# Reshaping a minibinder against a glycosyltransferase

The target is a glycosyltransferase family 2 protein from Bacillaceae.

Target sequence: MKVVRKWRANSLDNLITVLIPFYNPGKYIIDAISSIYAQNYFSWKIVLVDDGSTDESSELAKKYLVDPRITYVRHDENKGQSVSLNTGLEHIETPFFVQLDPDDWLYPDTLQSLADEALKQPEDVAVISGNINISFEDEYGQVYLSRIKKGQHYDNPYDFLLANTSIWPRCYRTSAVREVGGWPLDDPYGGRYVEDIRILLLLIISYRFYWIDQLMLYHRRHEKNNTNEKNETASSLRLLIEETLVNWGDVYKPVFKYEDSYMILDGLEDNTDSQEDNTAEIIREIPVSE

Starting binder: MALELFRAMVERAAEKESLTEEDFAEFAEALEDASDEEVEELLEEFEKLFKEAQSSPSSASYLRDIALNMAVYLAQQKLKELEEE

Computed backbone of the complex, before any changes:
Amino acid sequence: MKVVRKWRANSLDNLITVLIPFYNPGKYIIDAISSIYAQNYFSWKIVLVDDGSTDESSELAKKYLVDPRITYVRHDENKGQSVSLNTGLEHIETPFFVQLDPDDWLYPDTLQSLADEALKQPEDVAVISGNINISFEDEYGQVYLSRIKKGQHYDNPYDFLLANTSIWPRCYRTSAVREVGGWPLDDPYGGRYVEDIRILLLLIISYRFYWIDQLMLYHRRHEKNNTNEKNETASSLRLLIEETLVNWGDVYKPVFKYEDSYMILDGLEDNTDSQEDNTAEIIREIPVSE
Amino acid sequence: MALELFRAMVERAAEKESLTEEDFAEFAEALEDASDEEVEELLEEFEKLFKEAQSSPSSASYLRDIALNMAVYLAQQKLKELEEE
Repeated sequence: MKVVRKWRANSLDNLITVLIPFYNPGKYIIDAISSIYAQNYFSWKIVLVDDGSTDESSELAKKYLVDPRITYVRHDENKGQSVSLNTGLEHIETPFFVQLDPDDWLYPDTLQSLADEALKQPEDVAVISGNINISFEDEYGQVYLSRIKKGQHYDNPYDFLLANTSIWPRCYRTSAVREVGGWPLDDPYGGRYVEDIRILLLLIISYRFYWIDQLMLYHRRHEKNNTNEKNETASSLRLLIEETLVNWGDVYKPVFKYEDSYMILDGLEDNTDSQEDNTAEIIREIPVSE
Repeated sequence: MALELFRAMVERAAEKESLTEEDFAEFAEALEDASDEEVEELLEEFEKLFKEAQSSPSSASYLRDIALNMAVYLAQQKLKELEEE
């Protein structure tokens, strides 16, 4: 008890929590957690949100709970990504947190670089990101292709929307995410899909995204996809873009196109007619099939 | 003294395949009265062990990795506390 009090006072210097929401990642969770233990920065915290996992990942993750820097929270059932992120946000006490997906892992200097940059950035920077190594794995877990994806800064909402991308890693300013109310749940799927784009579109209105030209994350890609999840993702993204453009002033309407079974935002059209007269534009529904 | 307690903690973790808050409490208590010099010596040894572990990772040693990482963290916090005095 007395030792805990002394170390708690010393832990007030902790700047970054790693938030790991997970559902049935199997043994991948070990790679994610182990990459945090391999950091050259030691003042981290971890929040593990187990979204009702039924595989071995829960027991694997619990092996690390001897470390008091780790908090573990479990849902009784699967509630989806946004609910899990909001659960995690309730347990974050650091000024910044970085989301680490349970099948990804960090480069050894990622947390130190994020911490150094977080100390430099003004309060209007809500997200710090970097570059990623996209590692494509076959069915046996062997990497057959690896690509570097470089990020960039984003200061303008429309530039970010038109970039048709998320950013990685997402090191969030905790106060900014709380100011926008966390991850919304009011879409038809309860926030289960495109949660990263959803929170970023809320943040970019009032905040900037800062980029570090440095490899920070190994992003694991799996070849196998659930067909229903691809349709639900496309539907969720279309609705999100449509709602966002209305919330930003309803000045533009989206133009979508279909590319390799994925819907993407192809551009914006002037929407002044829909606010000032009865002329209706027919916006084609996003194809939900491949 | 603190280094010996750390090594004993790591040996228990490997042998028993367990690591407890009590194990960390013994190490933390040894740090309570450590001087700047003692903490710096611990950090040099821990940094050496940390570098060795990263050069030759072993799946059987996750408890050692936890123990080493936590020991480095506690020593760094103690050194920062001493510098603020």

All structures and binding outcomes here come from computer prediction, not laboratory measurement.

## Helices 3 and 4 around target Y37 and A38

The first candidate, D65→L/I66→M, is predicted to strengthen binding. In binder helix 4, D65 only grazes target Y37, whereas L65 packs on target A38. M66 keeps the isoleucine's contacts with target Y37 and Y64 but leaves target V66. The binder also shifts, and its Q54 gains a hydrogen bond to target N40. Trading a charge for a hydrophobic side chain plausibly suits this nonpolar patch, though neither change is tested alone. This candidate becomes the parent, the best design so far and the base for further changes.

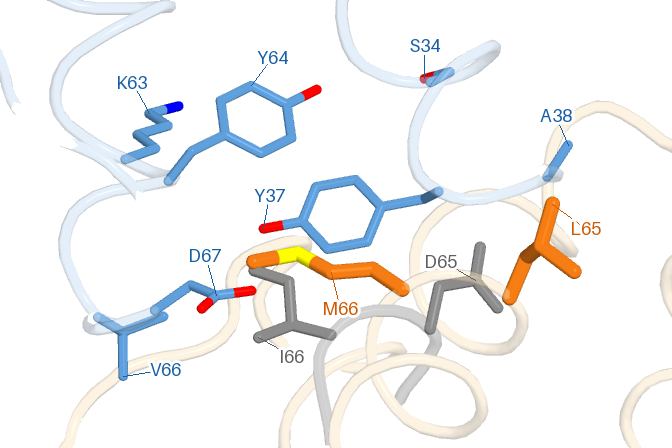
D65→L/I66→M near target Y37, A38 and Y64, with old side chains in gray, new ones in orange and target residues in blue. These views use one predicted model apiece and draw its polar contacts as dashes; some don't hold up in repeat predictions, and the text doesn't count them.

K51→R/Q54→V/L74→R is predicted to weaken binding sharply. In helix 3, Q54 hydrogen-bonds to target N40 and the backbone of target A38, while K51 brushes N40. The binder moves, and neither replacement holds a contact. Position 74 has no steady partner before or after. The lost hydrogen bonds may matter, but so may the added arginines.

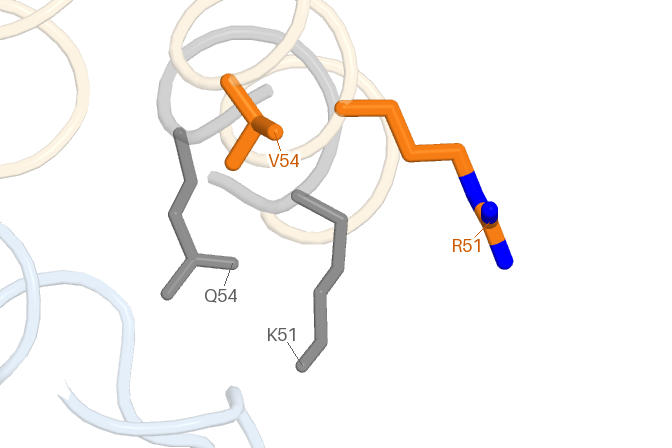
K51→R/Q54→V, with the old binder laid onto the new pose and no target residue near enough to draw.

A large predicted loss of binding follows E21→D/Q54→H/E85→D. H54 keeps the bond to the target A38 backbone and packs on target A38 and P108, but lacks the bond to N40. D21 in helix 2 still touches target V66, and the terminal position 85 stays free. The pose shifts, yet these modest contact differences do not explain so large a drop.

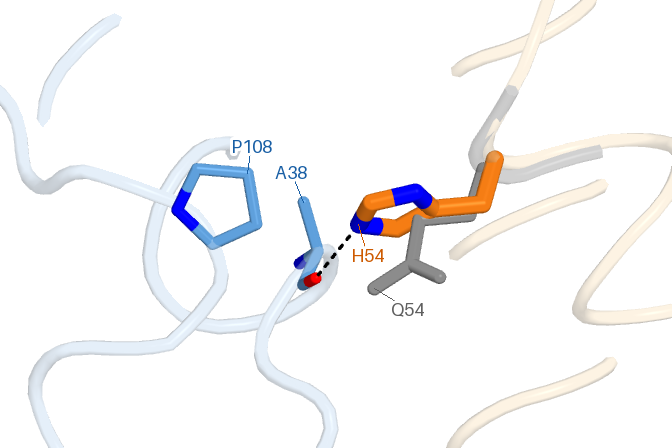
Q54→H beside target A38 and P108, with the old binder laid onto the new pose.

With F50→H/Y62→L, predicted binding is essentially unchanged, so the parent stays. H50 in helix 3 packs on target A38 and F42 as the phenylalanine does, and its polar ring adds a hydrogen bond to the backbone of target Y37. In helix 4, position 62 trades target Y64 for target S34. A gain and a loss may cancel, or both may be minor.

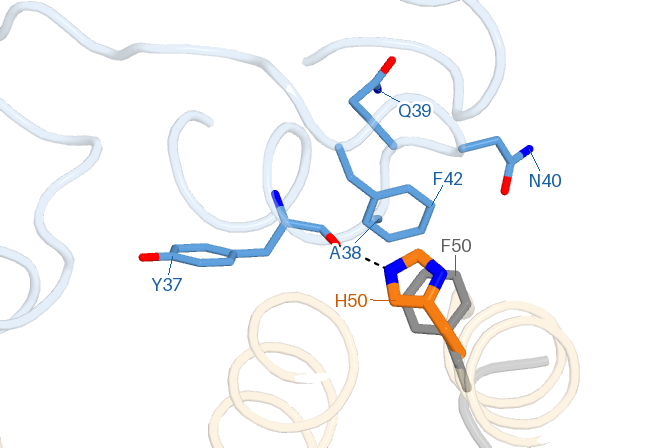
F50→H among target Y37, A38 and F42.

F50→A/M66→F/Y73→F is predicted to weaken binding. A50 loses target F42 and hardly reaches target A38. F66 adds target V66 to its contacts, and F73 in helix 4 adds target P68 while staying on target R69. The binder shifts, and its Q54 loses the bond to target N40. Removing the ring at position 50 could cost more than the new packing returns.

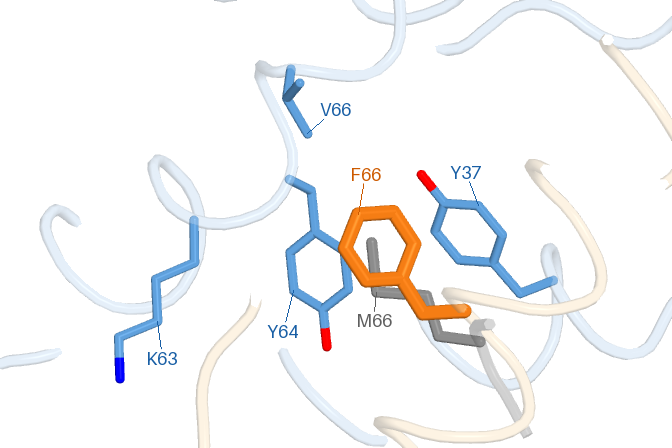
M66→F beside target Y37, Y64 and V66.

## Facing the target's F42 loop and its neighbors

Predicted binding falls steeply with L65→K/Y73→K/E85→D. K65 gives up the leucine's packing on target A38 and only skims target Y37. K73 leaves target R69 for a salt bridge with target D13, and position 85 still touches nothing. The binder settles differently, picking up target W7 and R8. The new charge pairs apparently cannot replace the hydrophobic and aromatic packing.

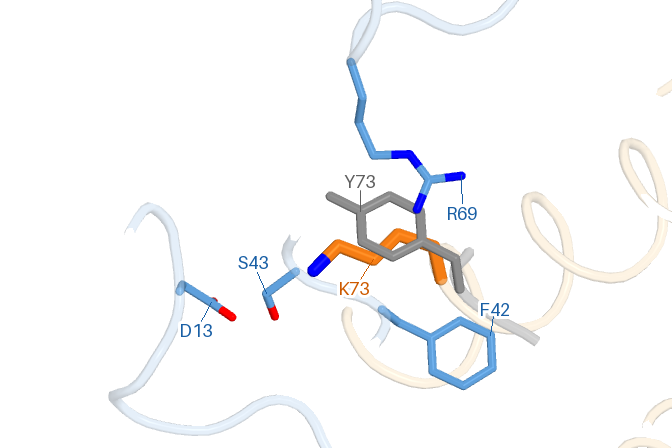
Y73→K near target D13, F42 and R69.

F50→H/V72→A is expected to weaken binding. H50 again bonds to the target Y37 backbone and packs on target A38 and F42. In helix 4, V72 rests on F42, but A72 meets target W7 in a shifted pose, and binder N69 loses F42 too. Since H50 makes the same contacts as in the neutral candidate, the smaller side chain at 72 is the likelier cause.

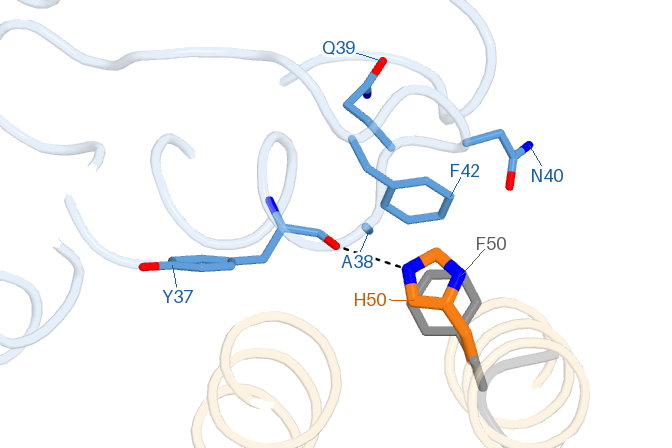
F50→H beside target Y37, A38 and F42.

E21→A/F50→L also weakens predicted binding. A21 keeps only a faint contact with target V66, and L50 holds target F42 but loses target A38. As the pose shifts, binder Q54 loses its bond to target N40. A ring at position 50 may span A38 and F42 better than leucine, although the change at 21 could contribute.

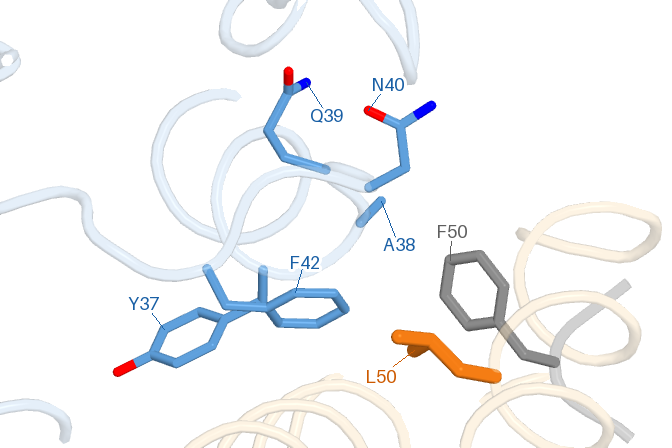
F50→L near target A38 and F42.

N69→F/K80→R is predicted to weaken binding severely. In the parent's helix 4, N69 hydrogen-bonds to the target Y37 backbone and target R69 while packing on target Y37 and F42, and K80 pairs with target D13. The candidate cannot be placed reliably on the target, so its contacts are unknown. Arginine preserves the charge at 80, which casts suspicion on F69, a bulky ring unable to make those hydrogen bonds.

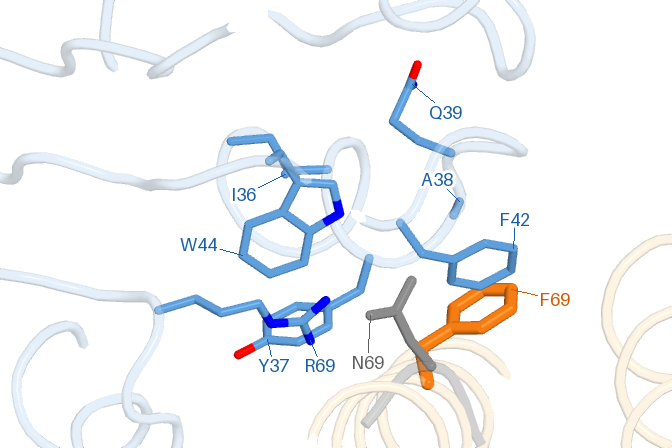
N69→F near target Y37, F42 and R69, with the candidate laid onto the parent's pose.

For E15→K/F50→H/M66→I, the prediction is much weaker binding. Position 15 in helix 1 has no lasting target contact either way, H50 makes its usual contacts, and I66 packs on target Y37 and Y64 as methionine does. The binder shifts and its Y62 comes off Y64. Beta-branched isoleucine may fit less easily than flexible methionine, but the contacts leave the size of the loss unexplained.

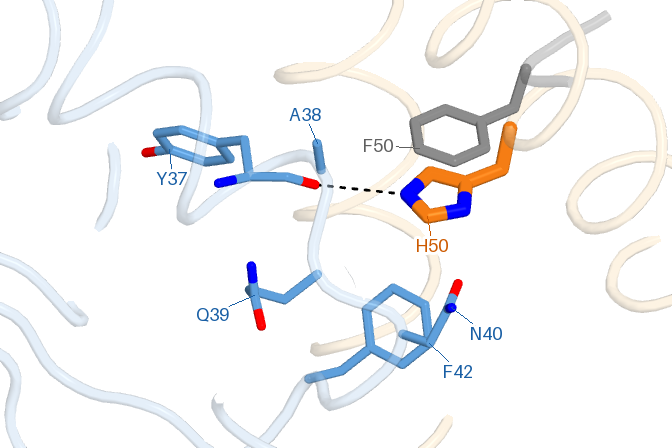
F50→H next to target Y37, A38 and F42.

E47→K makes no real difference to predicted binding. Neither side chain at this helix 3 position holds a target contact, which probably explains why reversing the charge is tolerated in this parent.

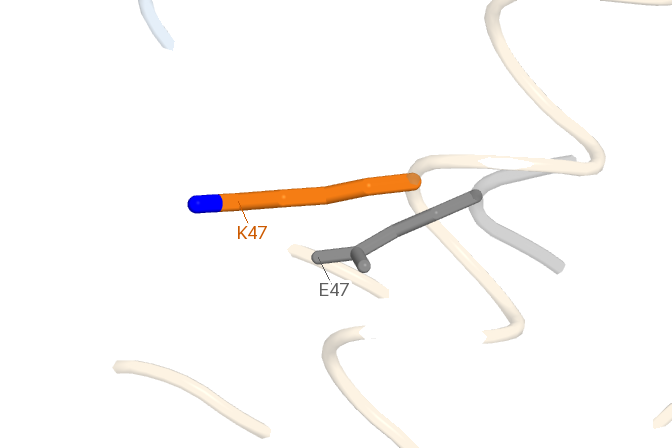
E47→K, with no target residue close enough to draw.

On its own, V72→E is predicted to weaken binding greatly. Valine packs on target F42, whereas glutamate forms a salt bridge with target R8. The binder moves, and its Y62 loses target Y64. Together with the alanine candidate, this suggests that position 72 needs enough nonpolar bulk to sit against F42.

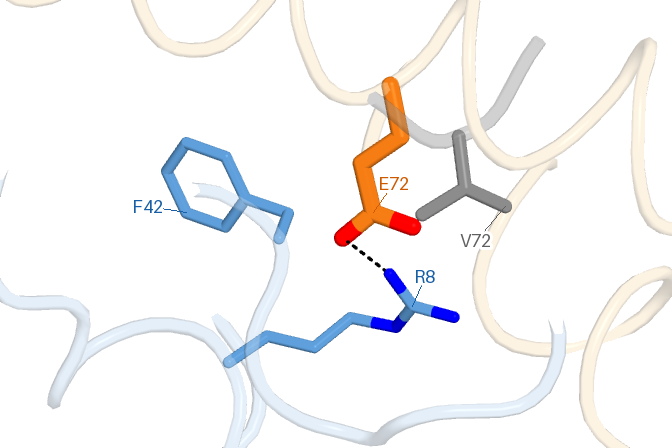
V72→E with target R8 and F42.

## The binder's first loop and the ends of the interface

L19→I leaves predicted binding about where it is. In the loop after helix 1, both side chains only brush target K63 and V66, so their shape seems to matter little.

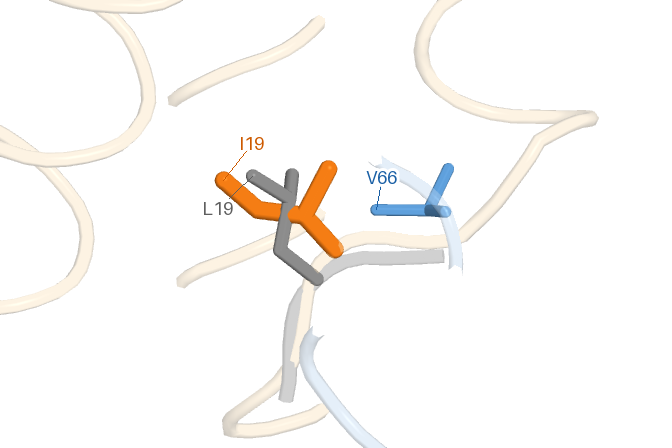
L19→I beside target V66.

L19→V is likewise predicted to be neutral. V19 packs on target V66, while binder L43 reaches target W7 and binder Y62 reaches target I30. These extra contacts bring no evident benefit, and L19 stays.

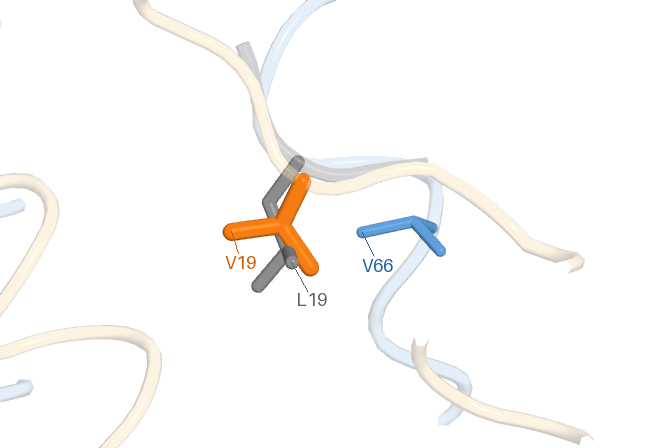
L19→V beside target V66, with the old binder laid onto the new pose.

F50→H/Q54→V/E84→A is predicted to strengthen binding and becomes the new parent. H50 adds its bond to the target Y37 backbone while keeping target A38 and F42. V54 exchanges glutamine's hydrogen bonds for packing on target A38 and P108. At the end of helix 4, A84 touches target R5 and W7, where glutamate has no partner. No change can be credited alone, but the hydrogen bonds of Q54 appear dispensable here. V54 may need H50 nearby, or the arginines may have caused the earlier drop.

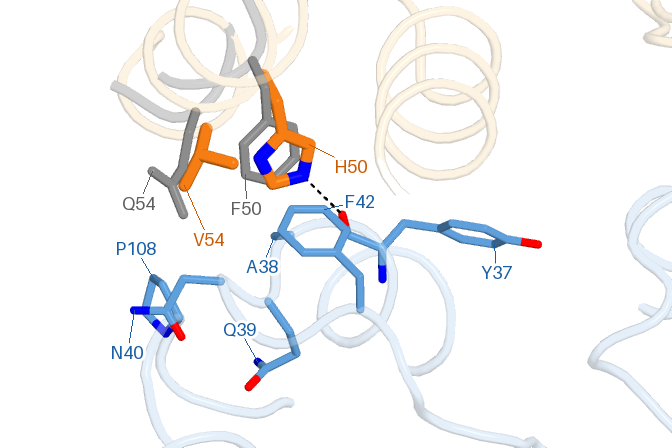
F50→H/Q54→V near target Y37, A38, F42 and P108.

Against this parent, T20→H/M66→L is predicted to weaken binding substantially. Loop position 20 grazes target V66 either way, and L66 adds V66 to its packing on target Y37 and Y64. However, the pose shifts, and binder V54, L65 and N69 come away from target P108, A38 and F42, respectively. A branched side chain at 66 may unsettle the central packing, though H20 could share the blame.

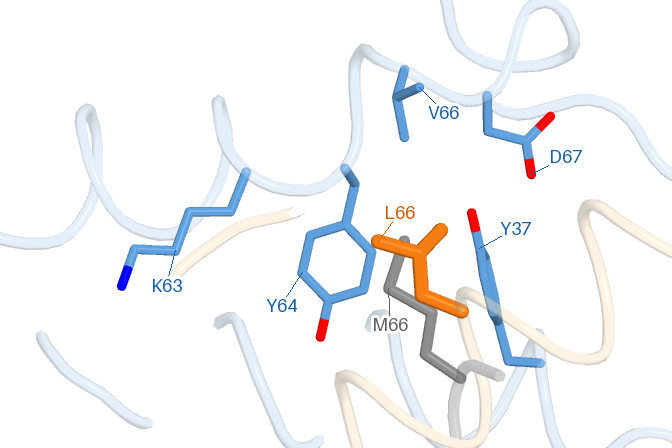
M66→L among target Y37, Y64 and V66.

E17→D is predicted to strengthen binding and is carried forward. In the binder's first loop, glutamate scarcely touches target K63, while aspartate makes a salt bridge and a backbone hydrogen bond with it. The charge is unchanged, so the shorter side chain probably offers better geometry.

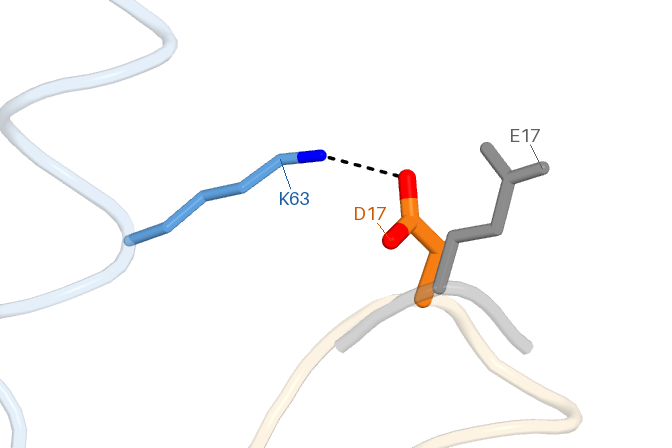
E17→D beside target K63.

## What the predictions favor

The best design combines E17→D/F50→H/Q54→V/D65→L/I66→M/E84→A. It has a confidently modelled interface and is predicted to bind far more strongly than the starting binder.

Final binder: MALELFRAMVERAAEKDSLTEEDFAEFAEALEDASDEEVEELLEEFEKLHKEAVSSPSSASYLRLMALNMAVYLAQQKLKELEAE

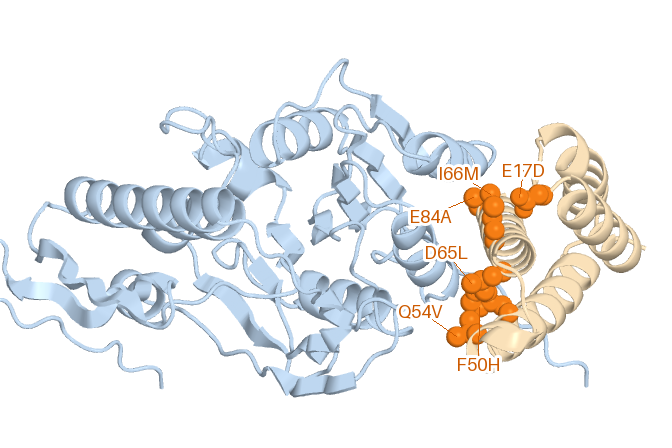
The final complex, with the target in pale blue, the binder in pale orange and side chains that differ from the start as orange spheres.

The predictions favor close packing on target Y37, A38 and F42, supported by hydrogen bonds to the Y37 backbone. Binder N69 supplies one such bond and also reaches target R69. Position 50 suits a ring spanning A38 and F42, with histidine adding its own backbone bond. Around these, the favored side chains are hydrophobic: V54 on target A38 and P108, L65 on target S34, Y37 and A38, M66 on target Y37 and Y64, and V72 on F42. Binder Y73 packs on target F42 and R69. Apart from position 72, these preferences rest on combined changes.

Charges fit best around the rim, where binder D17 pairs with target K63 and K80 with target D13. In the final model, binder E37 and E47 also pair with target K2 and R5, while A84 no longer holds a steady contact. Position 19 accepts leucine, isoleucine or valine.

The predictions argue against a charge or a smaller side chain at 72. Less directly, they discourage lysine at 65 and 73, alanine or leucine at 50, replacing M66, and a bulky ring at 69. A new salt bridge is a poor trade when it costs the binder its central packing.